Scientist: An aspartate on a helix, ringed by hydrogen bonds from the binder, marks this site on a type II toxin-antitoxin system VapC family toxin. The binder is a nanobody, and numbering runs sequentially along each chain.

Target: MYNLRYLLDTHALLWLIDDSTLLGTAVKEVYLDEDNIIFLSMASIWEIAIKKSGKKLQIPGSLSEFVTNHVRGNKIDLMPIELNHLYQLENLMFNHKDPFDRLIISQAIAENIPVLSKDKAFDDYPVERVW

Starting nanobody: EVQLVESGGGLVQPGGSLTLSCAASGFIFSSAKMAWYRQAPGKKRELVAGISTLGNIEYMDSVKGRFTISRDNAKNSVYLQMNSLRAEDTAVYYCAAKVRRDRRLSHYWGQGTLVTVSS

Here is the predicted structure of the unmutated complex.
Amino acid sequence: MYNLRYLLDTHALLWLIDDSTLLGTAVKEVYLDEDNIIFLSMASIWEIAIKKSGKKLQIPGSLSEFVTNHVRGNKIDLMPIELNHLYQLENLMFNHKDPFDRLIISQAIAENIPVLSKDKAFDDYPVERVW
Amino acid sequence: EVQLVESGGGLVQPGGSLTLSCAASGFIFSSAKMAWYRQAPGKKRELVAGISTLGNIEYMDSVKGRFTISRDNAKNSVYLQMNSLRAEDTAVYYCAAKVRRDRRLSHYWGQGTLVTVSS
């Protein structure tokens, strides 16, 4: 029953890394169940790279160290961007403008998995949101 | 084996300054949330200052503006600069680490270093 697949959004990842009190209780439970497979989109890595380059996000050390220590070191699997994800994005309703979130939503729809996100705007799409 | 070793405690007059250091080993330091706690005799242990893996800092209200936490990931060390010390700051100060690995969160404590503020 609990051997499910989940997709983190970018903010959920950052709050998880920081052990933030803002992290949703259901997300903590999902994450701590080692039978669950937790994915992070390459779109989130791209977003972090852009924000680090533009000085809008501070992360210690290199992006490579960040991925090694905080993503892979915590058994979070990277989800590459595939053509079927982009085909889904092409047809996605335009309910909000963040291109990274729109790609993450498209991947979640295409892969038929819930998204771990605080953002209630995700509820406007055919995805299950967990928080 | 995880080790957190505090140093820099001592006797200081009111209004004085001290710098506490904590040298860490046995875990990936850059992946840890680091903190200083203190415990006065007969009191509960309380958070003084914390610095997250991403560099976010928090302080207890009574030390804001007087204490500064910092970390040096290259030296596996966390520091607490304590200025304008008061008698109420007298306590044993503990270095603490929260380390997440393989999704699990582990907590580690140092042995403590005594800070005494008195005339």
């Amino acid at each position: 029953m609990y051997n499910l697949r989940y997709l983190l959004d970018t903010h959920a990842l950052l709050w998880l890394i920081d052990d933030s009190t803002l992290l949703g209780t259901a997300v903590k439970e999902v994450y701590l169940d080692e039978d669950n497979i937790i994915f992070l989109s390459m779109a989130s890595i791209w977003e972090i790279a852009i924000k680090k380059s533009g000085k809008k996000l501070q992360i210690p050390g290199s992006l490579s160290e960040f991925v090694t220590n905080h993503v892979r070191g915590n058994k979070i699997d990277l989800m590459p961007i595939e053509l079927n994800h982009l085909y889904q994005l092409e047809n996605l309703m335009f309910n909000h403008k963040d291109p990274f979130d729109r790609l993450i939503i498209s991947q979640a729809i295409a892969e038929n998995i819930p998204v771990l996100s605080k953002d209630k705007a995700f509820d406007d799409y055919p995805v299950e949101r967990v928080w | 084996e995880v080790q957190l070793v505090e140093s820099g405690g001592g006797l200081v007059q009111p209004g004085g300054s001290l710098t506490l250091s904590c040298a860490a080993s046995g875990f990936i330091f850059s992946s840890a949330k680091m903190a200083w706690y203190r415990q006065a005799p007969g009191k509960k242990r309380e958070l003084v200052a914390g610095i997250s893996t991403l560099g976010n800092i928090e302080y207890m209200d009574s030390v804001k503006g007087r204490f500064t936490i910092s970390r040096d990931n290259a030296k596996n060390s966390v520091y607490l600069q304590m200025n304008s010390l008061r008698a109420e700051d007298t306590a044993v100060y503990y270095c603490a680490a929260k380390v997440r690995r393989d999704r699990r969160l582990s907590h580690y404590w140092g042995q403590g270093t005594l800070v005494t503020v008195s005339s």

How do they meet?

Colleague: Every structure and outcome here is computed, not measured. The binder's CDR2 surrounds that aspartate, Asp18, and CDR1 touches target Asn69. CDR3 forms salt bridges with target Asp19 and reaches across to Tyr31 and the neighbouring loops.

Scientist: How does the R103N candidate bind compared with the starting design?

Colleague: Far more weakly, the prediction says. In CDR3, Arg103 lies against target Tyr31 and Ile38 and hydrogen-bonds to the backbone of Tyr31, Asp33, Asn36 and Lys75. Asparagine is probably too short to span them, though this candidate has no reliable pose to inspect.

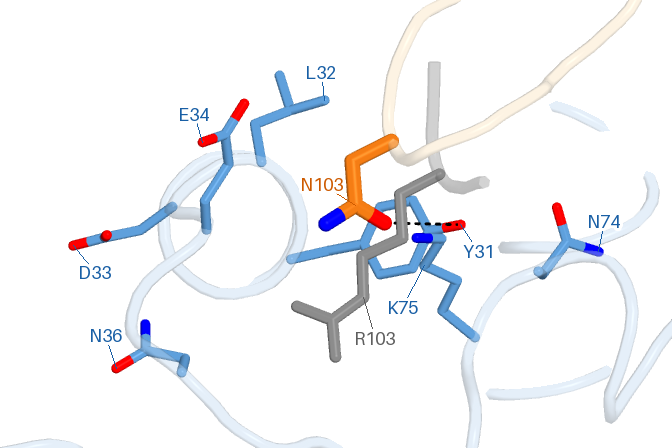
R103N beside target Tyr31, Asp33 and Asn36, with the old side chain gray, the new one orange and target residues blue. Here and below, any dashes link polar atoms that lie close in one sampled model; the description keeps to bonds found in a majority of the models.

Scientist: Does L54K give better or poorer affinity?

Colleague: Far poorer predicted affinity. Leu54 in CDR2 nestles against target Leu14, Ile17 and Asp18. The mutant cannot be placed with confidence, but putting a charge into that largely greasy patch is likely costly.

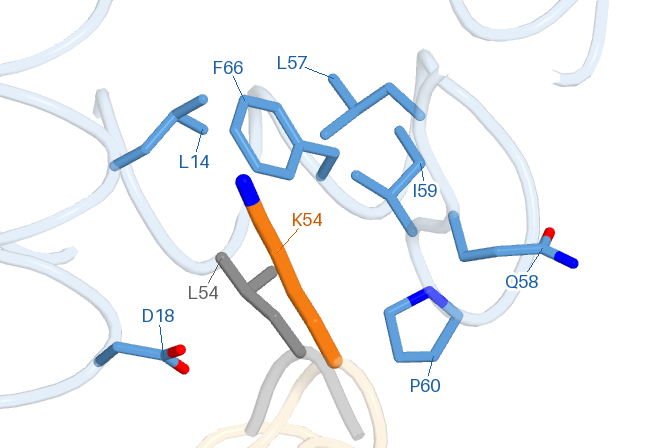
L54K laid onto the earlier design's pose, near target Leu14, Asp18 and Phe66.

Scientist: What do K33N and L54K together do to the bound state?

Colleague: They are predicted to destabilise it greatly. Lys33 in CDR1 only grazes target Asp18 and Asp19, and asparagine there does not rescue the lysine at 54. Again no trustworthy pose emerges, and the starting design remains the running best.

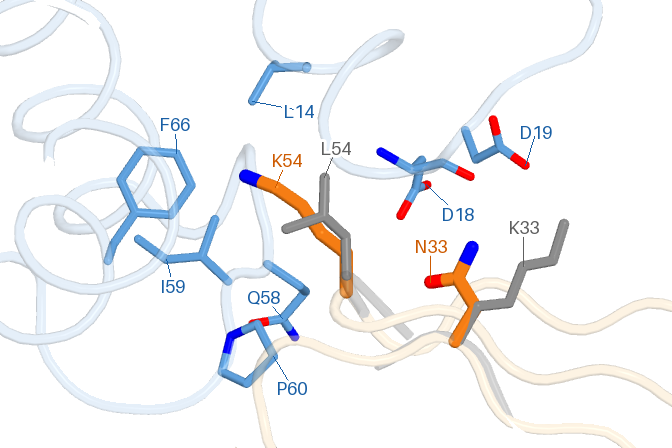
K33N and L54K laid onto the earlier design's pose, near target Leu14, Asp18 and Asp19.

Scientist: Is S31V good or bad news for binding?

Colleague: Neutral news, as modelled, so serine stays. Ser31 in CDR1 hardly reaches target Asn69 and His70. Valine rests against both, but the added contact brings no evident benefit.

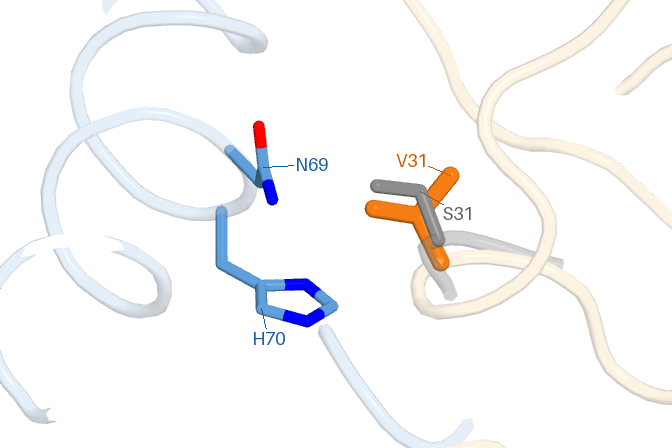
S31V beside target Asn69 and His70.

Scientist: Do S52T and D102G make this a better binder?

Colleague: Yes, by prediction, and both enter the running best. In CDR2, Thr52 keeps serine's hydrogen bond to target Asp18 and adds packing against it. In CDR3, Gly102 gives up aspartate's contacts with target Gly73, Asn74 and Lys75. Binder Leu54 gains target Phe66, while binder Arg100 trades its Asp19 salt bridge for hydrogen bonds to target Leu16 and Asn74. Threonine's methyl or glycine's flexibility may help, but neither mutation is tested alone.

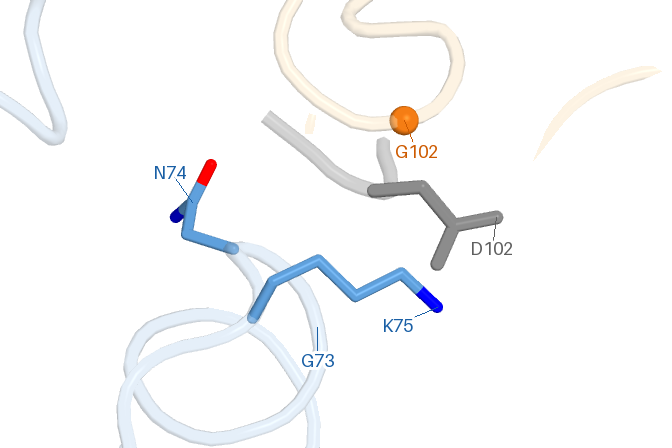
D102G beside target Gly73, Asn74 and Lys75.

Scientist: Would R100F be a gain or a loss?

Colleague: A predicted loss. Arg100 in CDR3 hydrogen-bonds to the target's Leu16 backbone and Asn74, whereas phenylalanine leans on Leu16 and Tyr31. Binder Leu105 also loses touch with target Asp19. The rigid ring's packing apparently fails to repay what is lost.

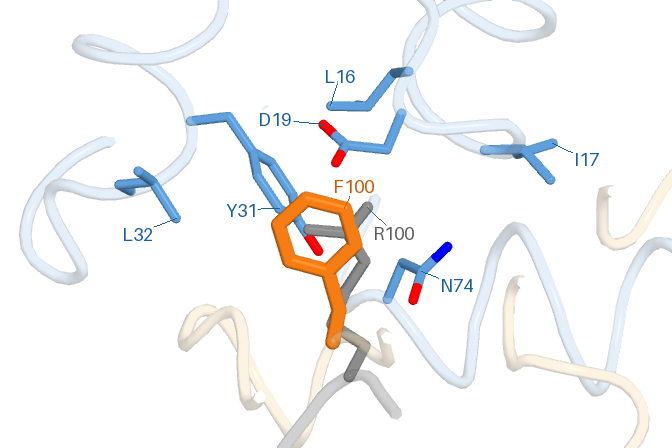
R100F among target Leu16, Tyr31 and Asn74.

Scientist: How does T53V compare with the running best?

Colleague: It is expected to bind more tightly, and is carried forward. Thr53 in CDR2 hydrogen-bonds to target Asp18 and the Ile17 backbone. Valine packs against target Ile17 and His70 and bonds to Asp18 through its own backbone. A methyl in place of the hydroxyl seems to suit this partly nonpolar spot.

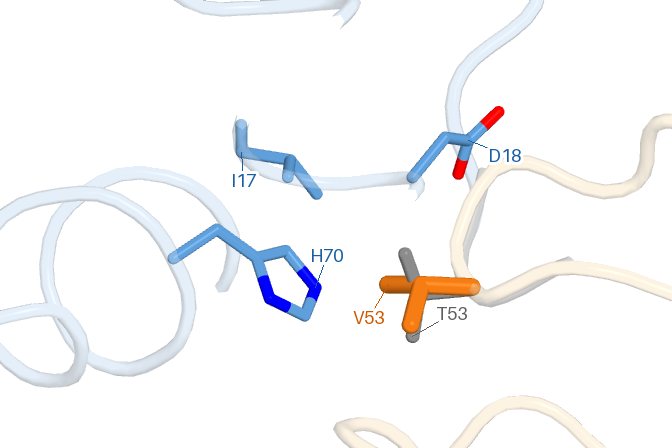
T53V beside target Ile17, Asp18 and His70.

Scientist: Does R100L give better or poorer affinity?

Colleague: Better computed affinity, so it joins the running best. Leucine replaces arginine's hydrogen bonds with packing against target Asp19, Lys28 and Tyr31. Binder Lys33 and Arg101 gain hydrogen bonds to the target backbone at Asp19 and Asn69, respectively. Since phenylalanine fares worse here, shape probably matters as well as greasiness.

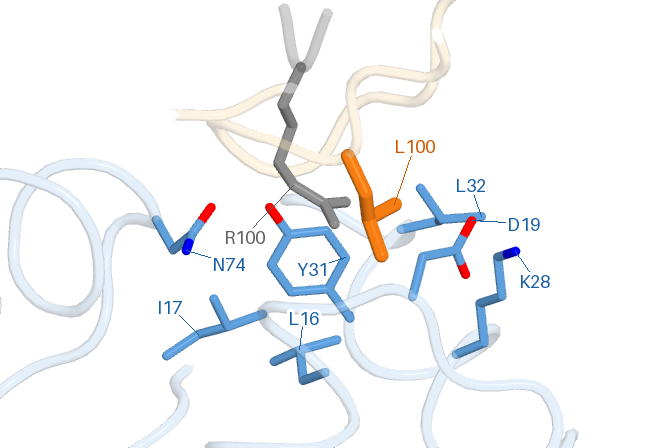
R100L among target Asp19, Lys28 and Tyr31.

Scientist: How do S31H and R103M affect the bound state?

Colleague: It is strongly destabilised in the model. Binder His31 merely brushes target Asn69 and His70. Met103 still lies along target Tyr31, Glu34 and Lys75, but loses Ile38 and the hydrogen bonds to the Asp33 and Asn36 backbone. Methionine's lack of side-chain donors is the likelier cause, although the pairing leaves that open.

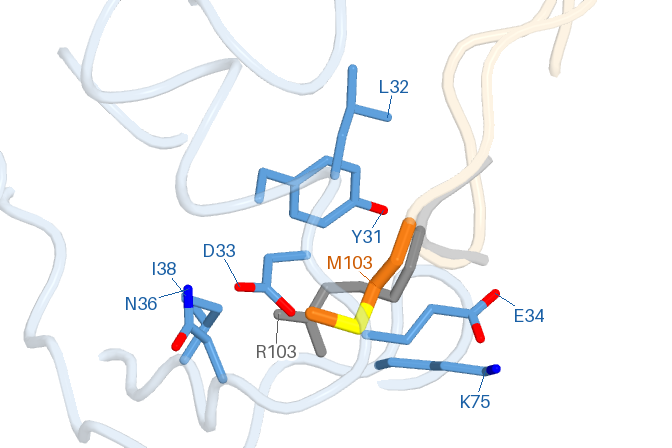
R103M near target Tyr31, Asp33, Asn36 and Ile38.

Scientist: What is the news for S31V on the current running best?

Colleague: Neutral again in the prediction, and it is not kept. Binder Ser31 skims target His70, while valine contacts both Asn69 and His70. Covering these polar side chains may cost about as much as the packing earns.

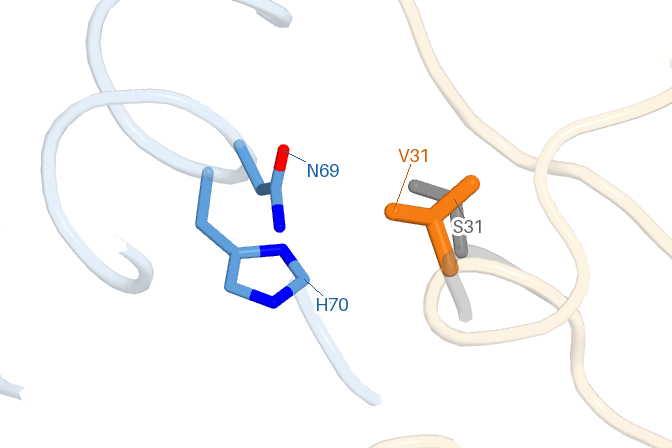
S31V next to target Asn69 and His70.

Scientist: Do L54H and L100F make a better binder?

Colleague: No, a far worse one is predicted. His54 keeps leucine's neighbours and hydrogen-bonds to target Asp18, but binder Asn56 loses its bond to that residue. Phe100 touches target Leu16 and Tyr31, giving up Asp19 and Lys28. A polar ring at 54 and a bulky one at 100 could both contribute.

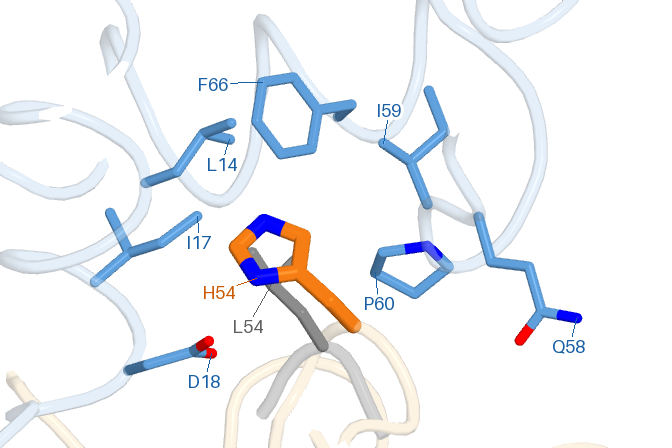
L54H among target Leu14, Ile17 and Asp18.

Scientist: Would L100E with R101Y be a gain or a loss?

Colleague: A loss, as computed. Glu100 hydrogen-bonds to target Tyr31 but abandons leucine's packing with Asp19 and Lys28. Tyr101 loses arginine's bonds to target Tyr31 and Asn69 and scarcely meets Gly73 and Asn74. An acid near target Asp19 may be unwelcome, but the two effects cannot be separated.

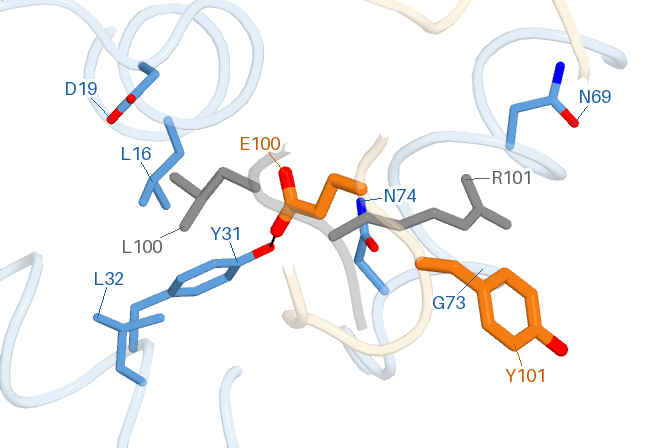
L100E and R101Y near target Asp19, Tyr31, Asn69 and Gly73.

Scientist: How does R103Y bind compared with the running best?

Colleague: Much more weakly, by prediction. Tyrosine retains contact with target Glu34 and Lys75 but loses Tyr31, Ile38 and the bonds to the target backbone. Binder Gly102, by now hydrogen-bonded to target Gly73 and Asn74, lets go, and binder Arg104 loses its salt bridge to Glu34. The ring seems to unsettle this stretch of CDR3.

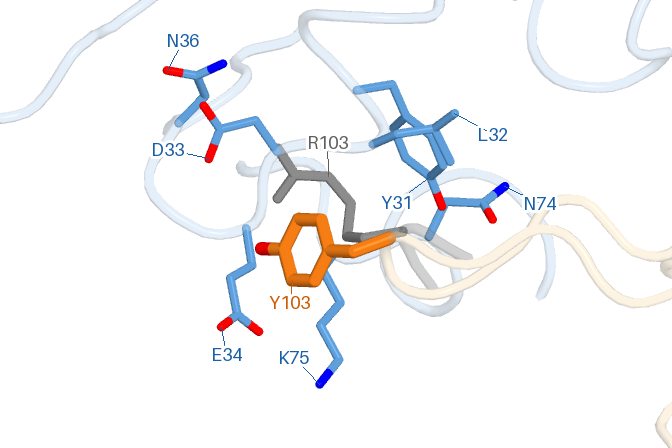
R103Y near target Tyr31, Glu34 and Lys75.

Scientist: Does L54A give better or poorer affinity?

Colleague: Far poorer modelled affinity. Alanine preserves the backbone hydrogen bond to target Asp18 but none of leucine's packing with Leu14, Ile17 and Asp18. That suggests the nonpolar bulk itself matters.

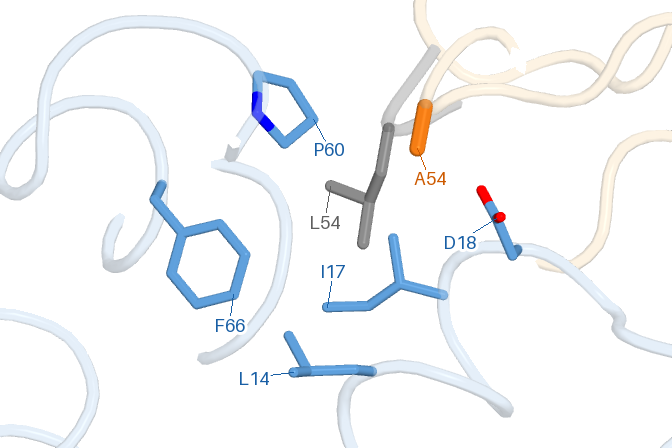
L54A beside target Leu14, Ile17 and Asp18.

Scientist: What is the impact of V53M and R101T on the bound state?

Colleague: A large predicted destabilisation. Met53 keeps target Ile17 and adds Pro60 and His70, but Thr101 loses arginine's hydrogen bonds, and neighbouring Gly102 loses its own to target Tyr31 and Asn74. A loosened CDR3 may outweigh the added packing, or methionine may crowd its site.

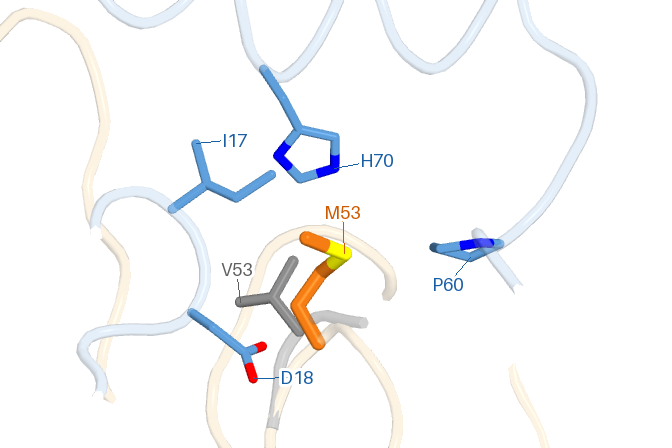
V53M among target Ile17, Pro60 and His70.

Scientist: Is K98R good or bad news?

Colleague: Neither, in the computation, so lysine stays. Both side chains form a salt bridge from CDR3 to target Asp19. Arginine also comes near the like charge of target Lys28, which may offset any advantage.

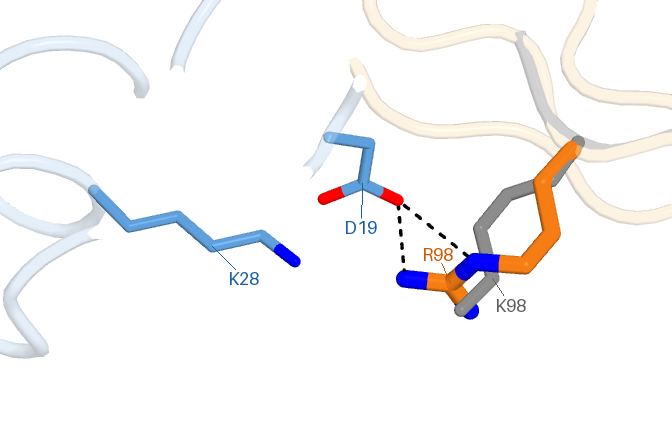
K98R with target Asp19 and Lys28.

Scientist: Do K33I and L105I make a better binder?

Colleague: Yes, they are predicted to, and both are kept. In CDR1, Ile33 exchanges lysine's hydrogen bond to the target's Asp19 backbone for packing against Asp18 and Asp19. In CDR3, Ile105 settles onto target Leu32, which leucine only grazes. Some contacts elsewhere are lost, but binder Val53 gains target His70 and binder Leu100 gains Leu16. A closer fit is plausible, with neither mutation separately credited.

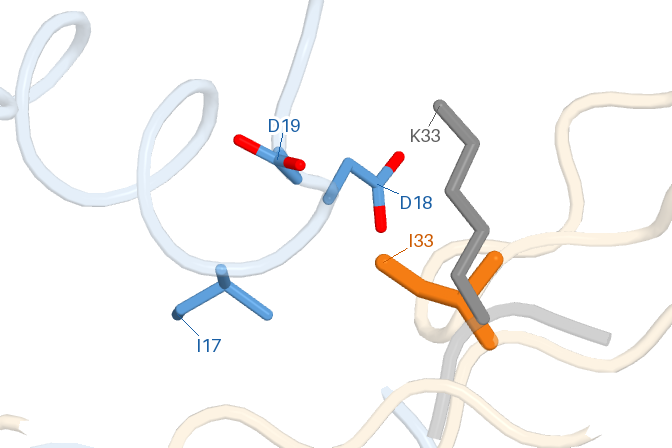
K33I beside target Ile17, Asp18 and Asp19.

Scientist: Which design comes out best overall?

Colleague: The one carrying K33I, S52T, T53V, R100L, D102G and L105I. It is predicted to bind far better than the start, with a confidently modelled interface.

Final nanobody: EVQLVESGGGLVQPGGSLTLSCAASGFIFSSAIMAWYRQAPGKKRELVAGITVLGNIEYMDSVKGRFTISRDNAKNSVYLQMNSLRAEDTAVYYCAAKVLRGRRISHYWGQGTLVTVSS

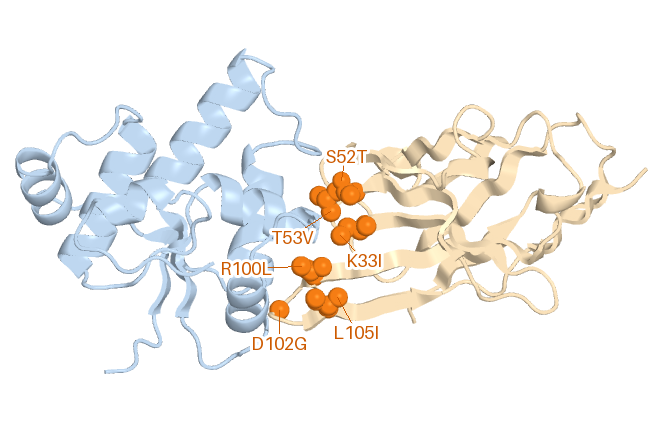
The whole final complex, with the target pale blue, the binder pale orange and side chains that differ from the start as orange spheres.

Scientist: So what does this target want from a binder?

Colleague: The predictions favor two anchors on the binder: leucine at 54, filling the nonpolar patch by target Leu14, and arginine at 103, donating hydrogen bonds to the target backbone around Asp33 and Asn36. Every candidate replacing either fares far worse. Binder Thr52 and Asn56 supply hydrogen bonds to target Asp18, and either lysine or arginine at 98 pairs with Asp19.

Around these, the predictions favor branched aliphatic side chains in the binder: valine at 53, leucine at 100 and, as a pair, isoleucines at 33 and 105. Thr52 with Gly102, and keeping Arg101, likewise have support only from paired mutations, while valine at 31 adds nothing evident. They argue against an aromatic ring at 100, a charged, polar or small residue at 54, and any loss of arginine's reach and hydrogen bonding at 103.